# Design review: a minibinder for a helix-turn-helix transcriptional regulator

Target, a helix-turn-helix transcriptional regulator from Enterobacteriaceae: MNNKKETCYIKAHIERHDITVHVWISASLTEAECSVLELLLKGYNITQISKSRFRSIKTVSFQKYKIYKKLGIHNDITFWVDISLSPYVRIKFSGKDSTFKKCILPCPNYISMQ

Starting binder, 84 residues: SRFKRAVSLGIELYSRIKEEHGEEYSNMSDEERQEFVKDFLKETGLFEKFKEAYELDDDEEVFDNAFLLLMAVSFAIEKILENQ

In silico complex, binder last:
């Protein structure tokens, strides 16, 4: 009886923020769902995931829906807040040089995008 | 609920740092930001609120989870701004 032990573990580098994330999932995700979640963590949209995994957009959209339902994620905008507070997910960041330069608070360059 | 309280605390942490120290914080190195947030959490009493909300006994875990939520809130706000 090891439902917490039958989890997916994801180590993903998020290029936009130059940070590595470690994710431990205790919910019952399939192997395919774990693979899709890794790409979602990296910021891929459904079209990019479809191309990367060689699956139809319809298939990927359904897999994303299942992941969101299982982890308590409401939408793309709240994705990181919802997953970080999910009772089925534990997350740690490791990315020493860029952990806080790009991600935690907008710097003047991000705020003044015009 | 505890979920709502954690989200509220994360938004408060983000908002207070941005309002009270935003320009200063933006110019800090990663190490300076980490130390600043640890001090800020202790000085404001937010550390104890996060500890209660997360139900954690280990202070380093509380700190790690508060940092995670600060980053998550920052990502969400960035996403909102991109959609404007």
């Amino acid at each position: 009886m090891n439902n917490k032990k039958e989890t997916c573990y994801i180590k993903a580098h998020i290029e936009r923020h130059d940070i590595t994330v470690h994710v431990w999932i205790s919910a019952s995700l399939t192997e395919a769902e774990c693979s899709v979640l890794e790409l979602l963590l990296k910021g891929y949209n459904i079209t990019q995931i479809s191309k990367s995994r060689f699956r139809s957009i319809k298939t990927v959209s359904f897999q994303k829906y299942k992941i969101y339902k299982k982890l308590g994620i409401h939408n793309d905008i709240t994705f990181w807040v919802d997953i970080s507070l999910s009772p089925y997910v534990r997350i740690k960041f490791s990315g020493k040089d860029s952990t806080f330069k790009k991600c935690i608070l907008p710097c003047p360059n991000y705020i003044s995008m015009q | 609920s505890r979920f709502k309280r954690a989200v509220s605390l994360g938004i408060e942490l983000y908002s207070r740092i941005k309002e009270e120290h935003g320009e200063e914080y933006s110019n800090m190195s990663d190490e300076e930001r980490q130390e600043f947030v640890k001090d800020f959490l202790k000085e404001t009493g937010l550390f104890e609120k996060f500890k209660e909300a997360y139900e954690l006994d280990d202070d380093e875990e509380v700190f790690d989870n508060a940092f995670l939520l600060l980053m998550a809130v920052s990502f969400a706000i960035e996403k909102i701004l991109e959609n404007q």

The site centres on a hydrophobic surface formed by target W80, V81 and L85 on a helix and I19, I91 and F93 on strands, bordered by R16, H17 and I77. Binder helix 5 lies across it, helix 1 reaches target L85, and helices 1 to 3 meet the target's C-terminal stretch. All structures and binding outcomes here are computed, not measured.

## Helix 5 across the site

Step 1 is L68Y, and in silico its affinity declines relative to the starting design. Binder L68 rests against target S84, I91 and F93. The variant cannot be placed reliably, but tyrosine may be too bulky for that space.

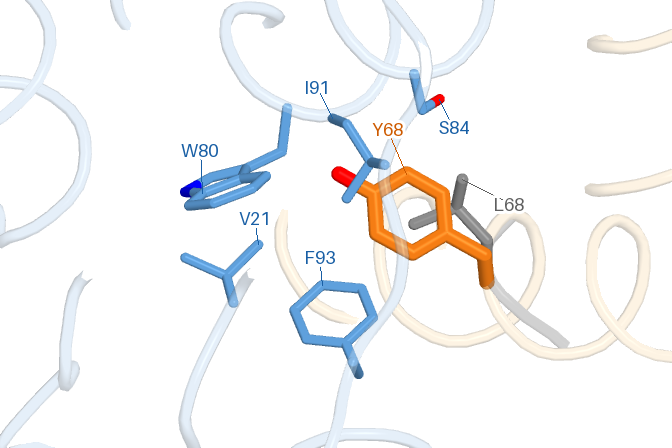
L68Y near target S84, I91 and F93, with the old side chain gray, the new one orange and target residues blue. Each close-up shows one of several predicted models, with close polar atoms joined by dashes; the text follows the consensus of the predictions, so the two can differ.

Step 2, A76G+K79R, is predicted to bind worse than the start. Binder A76 grazes target I77 and V81, and binder K79 leans on I77. No dependable pose emerges. Glycine may weaken the helix, though the two effects are not separated.

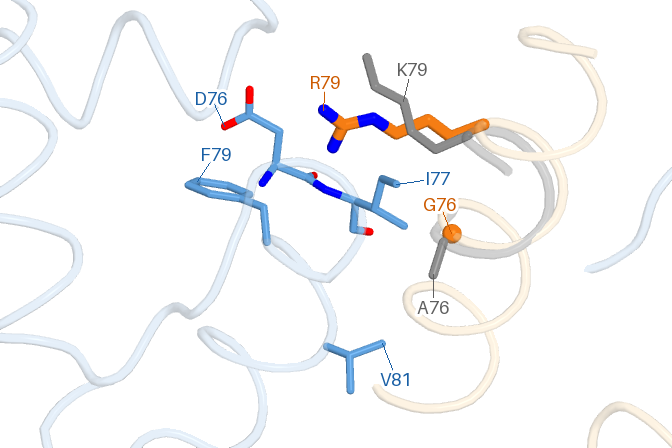
A76G+K79R beside target D76, I77 and V81.

Step 3 is E78L, which per the model probably lowers affinity. Binder E78 lies against target R16 and forms a salt bridge with it. The new pose is uncertain, but leucine plausibly suits this polar border poorly.

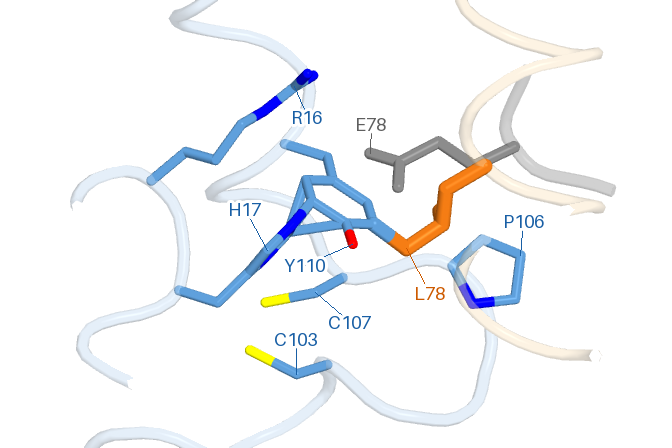
E78L beside target R16 and H17.

Step 4 checks M71Y+A72W in silico, and it looks like a downgrade. Binder M71 contacts target I19, F93 and I104, while binder A72 sits against target W80 and V81. Two added aromatic side chains may overfill the centre, although there is no reliable pose to show it.

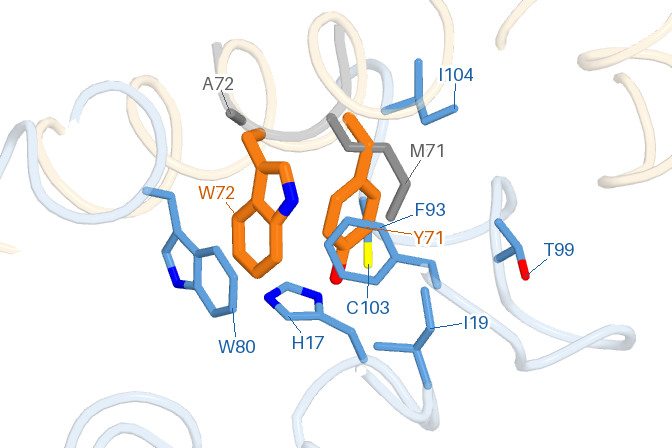
M71Y+A72W among target I19, W80, F93 and I104.

## Helices 1 and 2 and the aromatic centre

Step 5 introduces F3Y, a large predicted improvement for binding. On helix 1, F3 contacts only target L85. Tyrosine keeps that contact, adds target H74 and D82, and hydrogen-bonds to D82, so its hydroxyl probably suits the polar edge of this patch.

The pose also shifts. Binder Y14 and I17 leave target L105, and Y14 leaves P106, while binder Y25 and R33 gain target C107 and binder D30 gains target I104. This rearrangement may share the credit. F3Y carries forward as the best design so far.

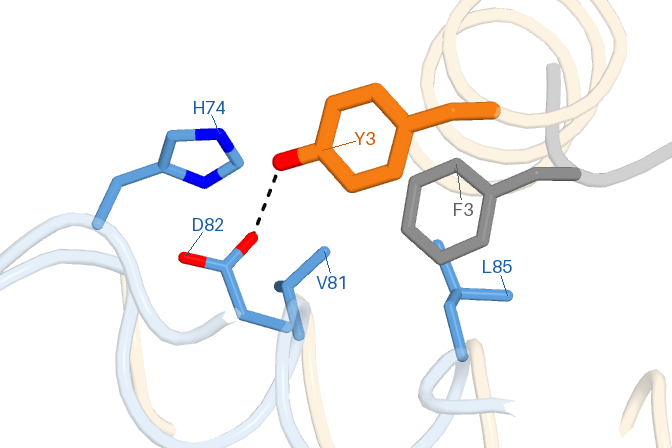
F3Y beside target H74, D82 and L85.

Step 6 is V7F+S74W, and computed affinity falls sharply relative to the best design so far. Binder V7 only brushes target V81 and L85, as S74 on helix 5 does target I111. The variant has no trustworthy pose. Light contact apparently does not guarantee room for large rings.

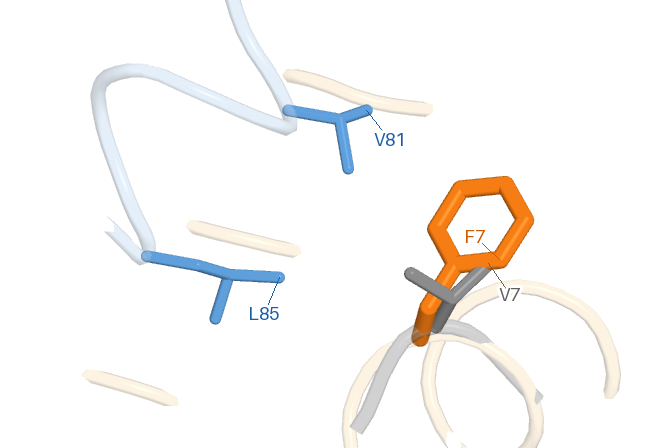
V7F near target V81 and L85.

Step 7, G22E, is predicted to bind worse than the best design so far. Neither residue at this helix 2 position holds a steady target contact. Yet the pose shifts, and binder Y25, D30 and Y54 lose target C107, I104 and L85 respectively. The effect may be indirect, through the binder's backbone shape.

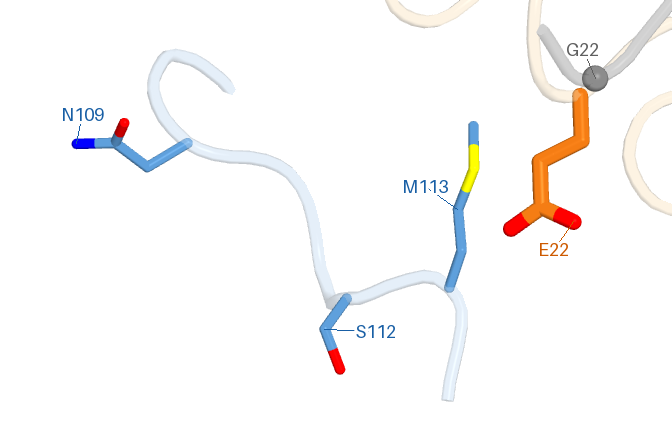
G22E with target N109, S112 and M113.

Step 8 is F75H, which per the model probably lowers affinity greatly. On helix 5, F75 nestles among target H17, W80 and F93. The variant cannot be positioned with confidence, but a smaller, more polar ring is likely a poor match for this aromatic cluster.

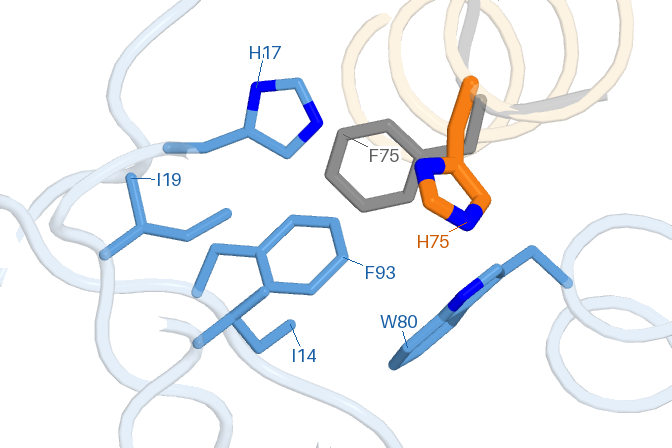
F75H among target H17, W80 and F93.

Step 9 checks Y3H+F75M in silico, and it looks like a downgrade. Binder H3 keeps target L85 but loses H74 and D82, including the hydrogen bond. Binder M75 keeps target W80 but loses H17 and F93. The pose shifts too, trading contacts with target I104 and C107 for L105. Either edit could be responsible.

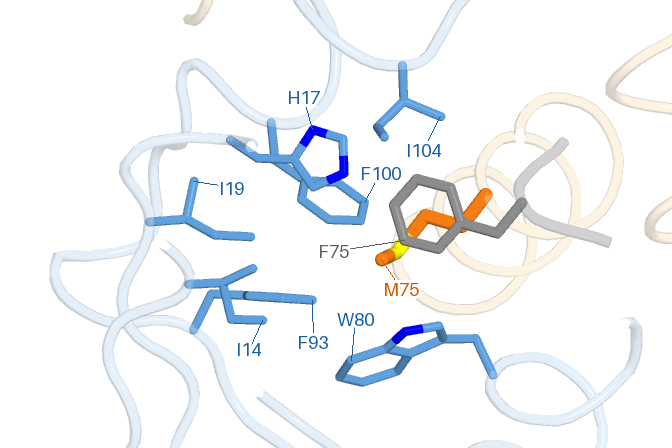
F75M among target H17, W80 and F93.

## The target's strands and the adjoining helix

Step 10 introduces K18V+L68V, a predicted improvement for binding. Position 18 on helix 1 has no steady target contact before or after. Binder V68 keeps target I91 and F93 but releases S84, and binder Y25 loses target C107. A preference for a compact residue at 68 would agree with step 1, but the contacts do not explain the gain or assign it to either edit. Both carry forward.

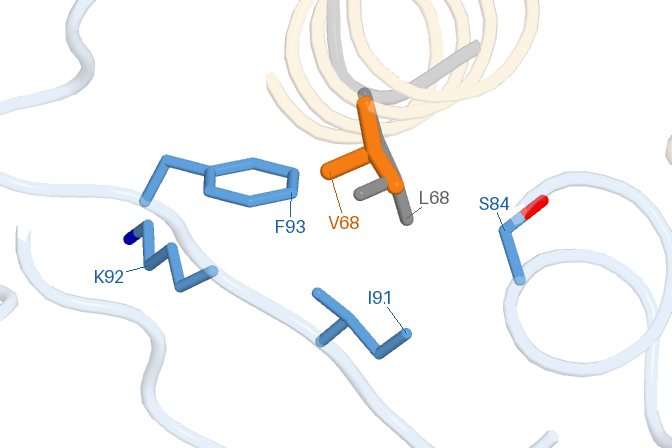
L68V beside target S84, I91 and F93.

Step 11 is A6L+D30I, and in silico its affinity improves over the best design so far. Binder L6 contacts target L85, as alanine does. On helix 3, D30 has no steady contact by this stage, whereas I30 lies on target F93 and S94 in a shifted pose. Extra hydrophobic cover of the strand is a plausible reason, though L6 may contribute. Both edits carry forward.

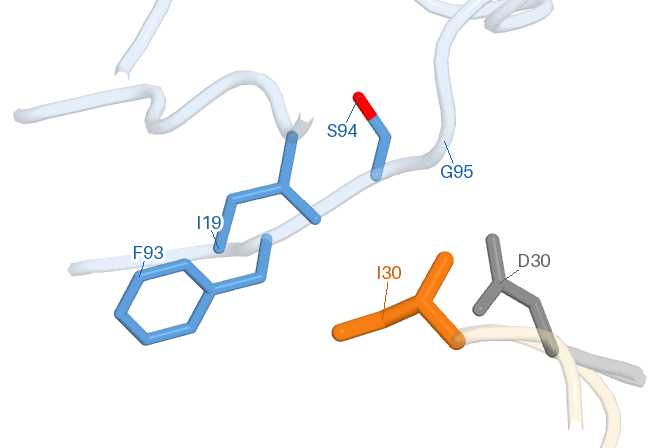
D30I near target F93, S94 and G95.

Step 12, A72L+E82D, is predicted to bind far worse than the best design so far. Binder A72 faces target W80 and V81, and binder E82 forms a salt bridge with target R16. No reliable pose results. Leucine may crowd the centre, or the shorter aspartate may fall short of the arginine. Together with step 4, this casts suspicion on enlarging position 72.

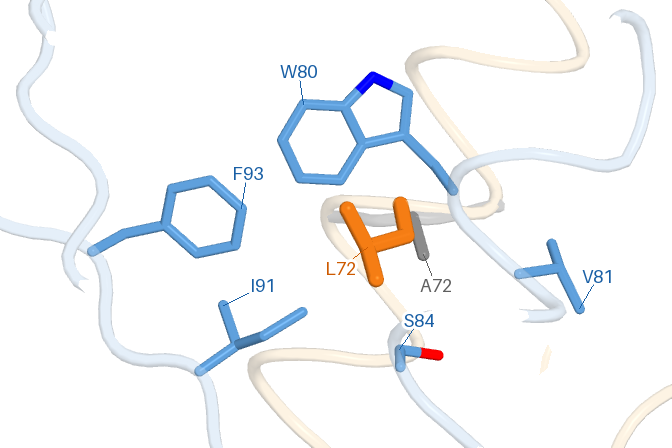
A72L beside target W80 and V81.

## The rim of the site

Step 13 is Y3L+E82M, which per the model probably leaves affinity about the same. Binder L3 only grazes target L85 and gives up H74 and D82, while binder M82 replaces the salt bridge to target R16 with packing. This is surprising after step 5. Methionine may offset a loss, or tyrosine may matter less now that L6 and I30 are present. Neither edit is kept.

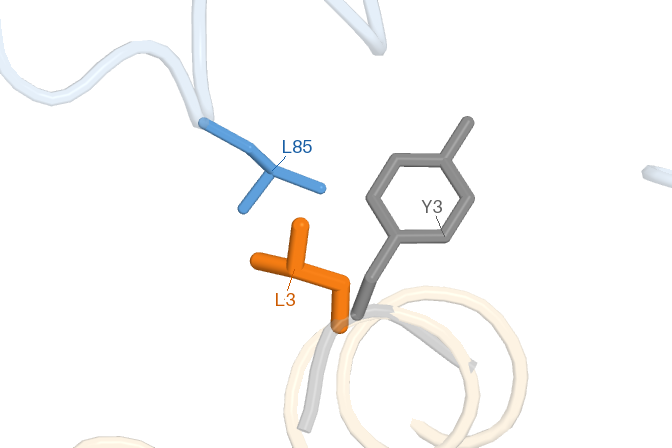
Y3L near target L85.

Step 14 checks E31Q in silico, and it looks like a wash. On helix 3, E31 hydrogen-bonds to the backbone of target G95, while glutamine makes no lasting contact. That bond seems to contribute little. E31 stays.

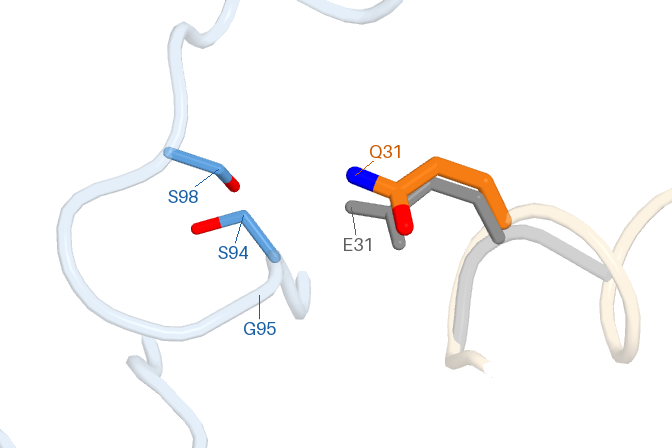
E31Q near target S94, G95 and S98.

Step 15 introduces I30Q+A76G, a predicted setback for binding. Binder residue 30 moves from target F93 and S94 to I19, G95 and D97. Binder G76 no longer brushes target V81, and binder K79 loses target I77. Reduced hydrophobic cover and a more flexible helix 5 are both plausible causes.

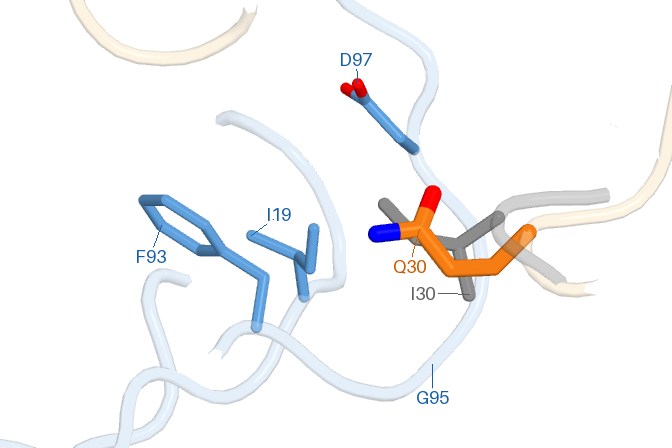
I30Q among target I19, F93, G95 and D97.

Step 16 is K79R+N83M, with computed affinity on par with the best design so far. Binder R79 trades packing against target I77 for a hydrogen bond to the backbone of target D76. Binder M83 settles onto I77, which asparagine only skims. Neither is kept, but the tolerance of arginine here points toward glycine as the liability in step 2.

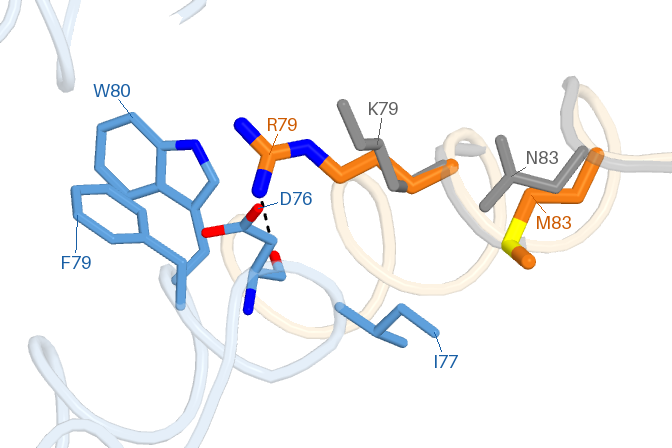
K79R+N83M beside target D76 and I77.

Step 17, L69K, is predicted to bind worse than the best design so far. Like leucine, lysine at this helix 5 position contacts target L85, and it adds a hydrogen bond to target S84. The pose shifts, and binder Q34 gains a hydrogen bond to the backbone of target F93. The new bonds probably fail to repay the cost of placing a charge against a hydrophobic surface.

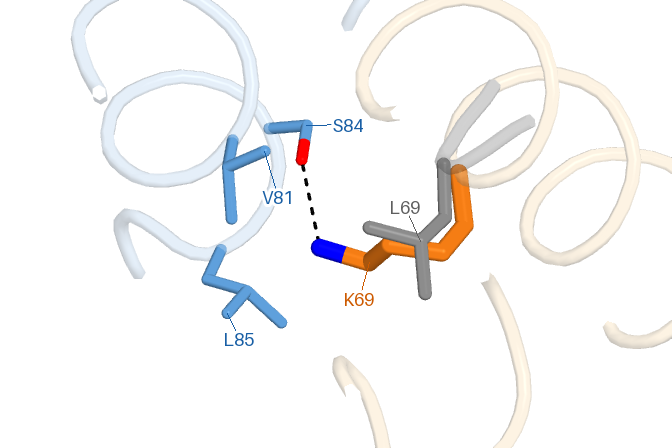
L69K beside target V81, S84 and L85.

Step 18 is L6Q+E78Q, which per the model probably makes little difference to affinity. Binder Q6 still contacts target L85. Binder Q78 loses the salt bridge to target R16 and a hydrogen bond to H17, retaining only light contact, while binder I30 and Y54 gain target G95 and L85 respectively. Set beside step 3, this suggests that polarity matters more than charge at 78, although compensation is possible. Neither edit is kept.

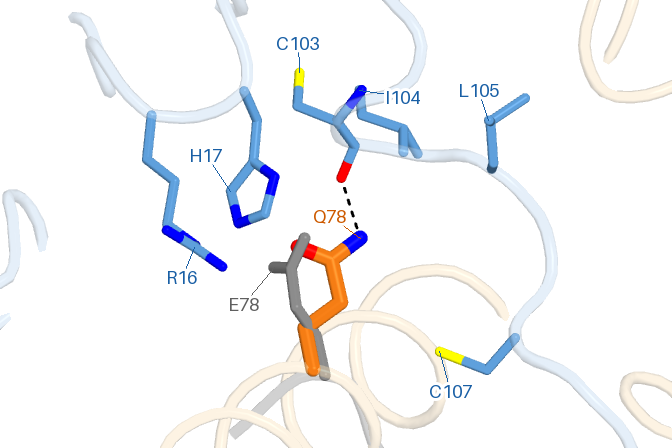
E78Q near target R16, H17, C103 and I104.

Step 19 checks E61K+A76L in silico, and the pair looks neutral. On helix 5, E61 forms a salt bridge with target R90, whereas lysine finds no steady partner. Binder L76 sits against target I77, T78 and V81, while binder I80 loses I77. Gains and losses may cancel, and neither edit is kept.

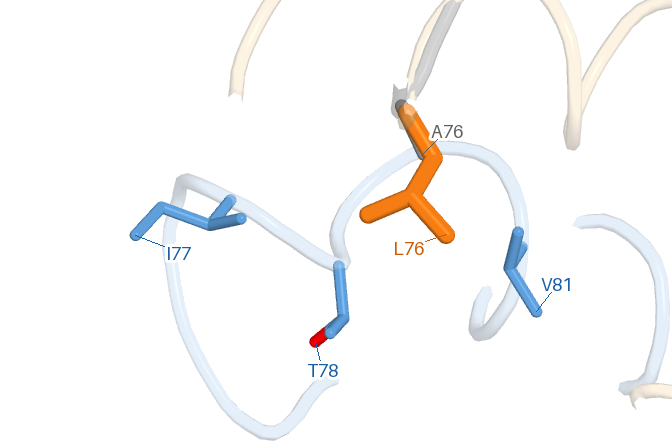
A76L beside target I77, T78 and V81.

## The whole interface

The best design overall comes from step 11. It carries F3Y+A6L+K18V+D30I+L68V, is predicted to bind far better than the start, and has a confidently modelled interface.

Final binder: SRYKRLVSLGIELYSRIVEEHGEEYSNMSIEERQEFVKDFLKETGLFEKFKEAYELDDDEEVFDNAFVLLMAVSFAIEKILENQ

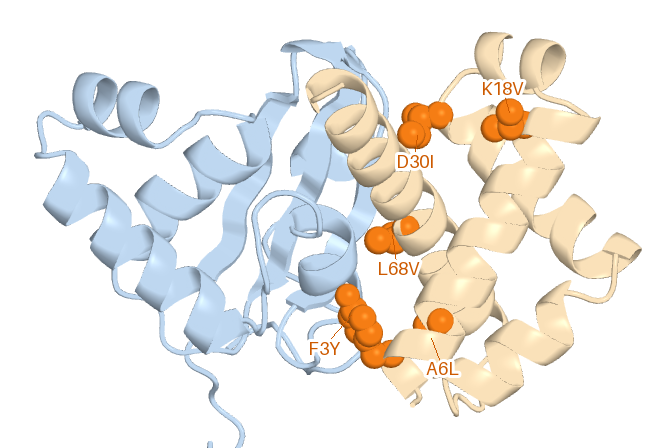
The final complex, with the target pale blue, the binder pale orange and side chains that differ from the start as orange spheres.

The predictions favor a closely fitted hydrophobic face on binder helix 5: phenylalanine at 75 against target H17, W80 and F93, a small residue at 72, a compact aliphatic one at 68, and leucine at 69. Binder M71 also covers target F93. The evidence for positions 71 and 72, and for valine at 68, comes only from paired edits.

Around that face, they favor tyrosine over phenylalanine at binder position 3, near target D82, although leucine is tolerated there alongside E82M. They also lean toward a hydrophobic residue at 30 against target F93 and a polar one at 78 beside target R16. The charges at binder positions 31, 61, 78 and 82 appear negotiable, since each is removed or reversed in a variant with about the same predicted binding.

The predictions disfavor added bulk in the centre, histidine at 75, lysine at 69, leucine at 78, glutamate at 22 and the pair of large rings at 7 and 74. Glycine at 76 is also probably best avoided, since both variants that carry it are predicted to bind worse.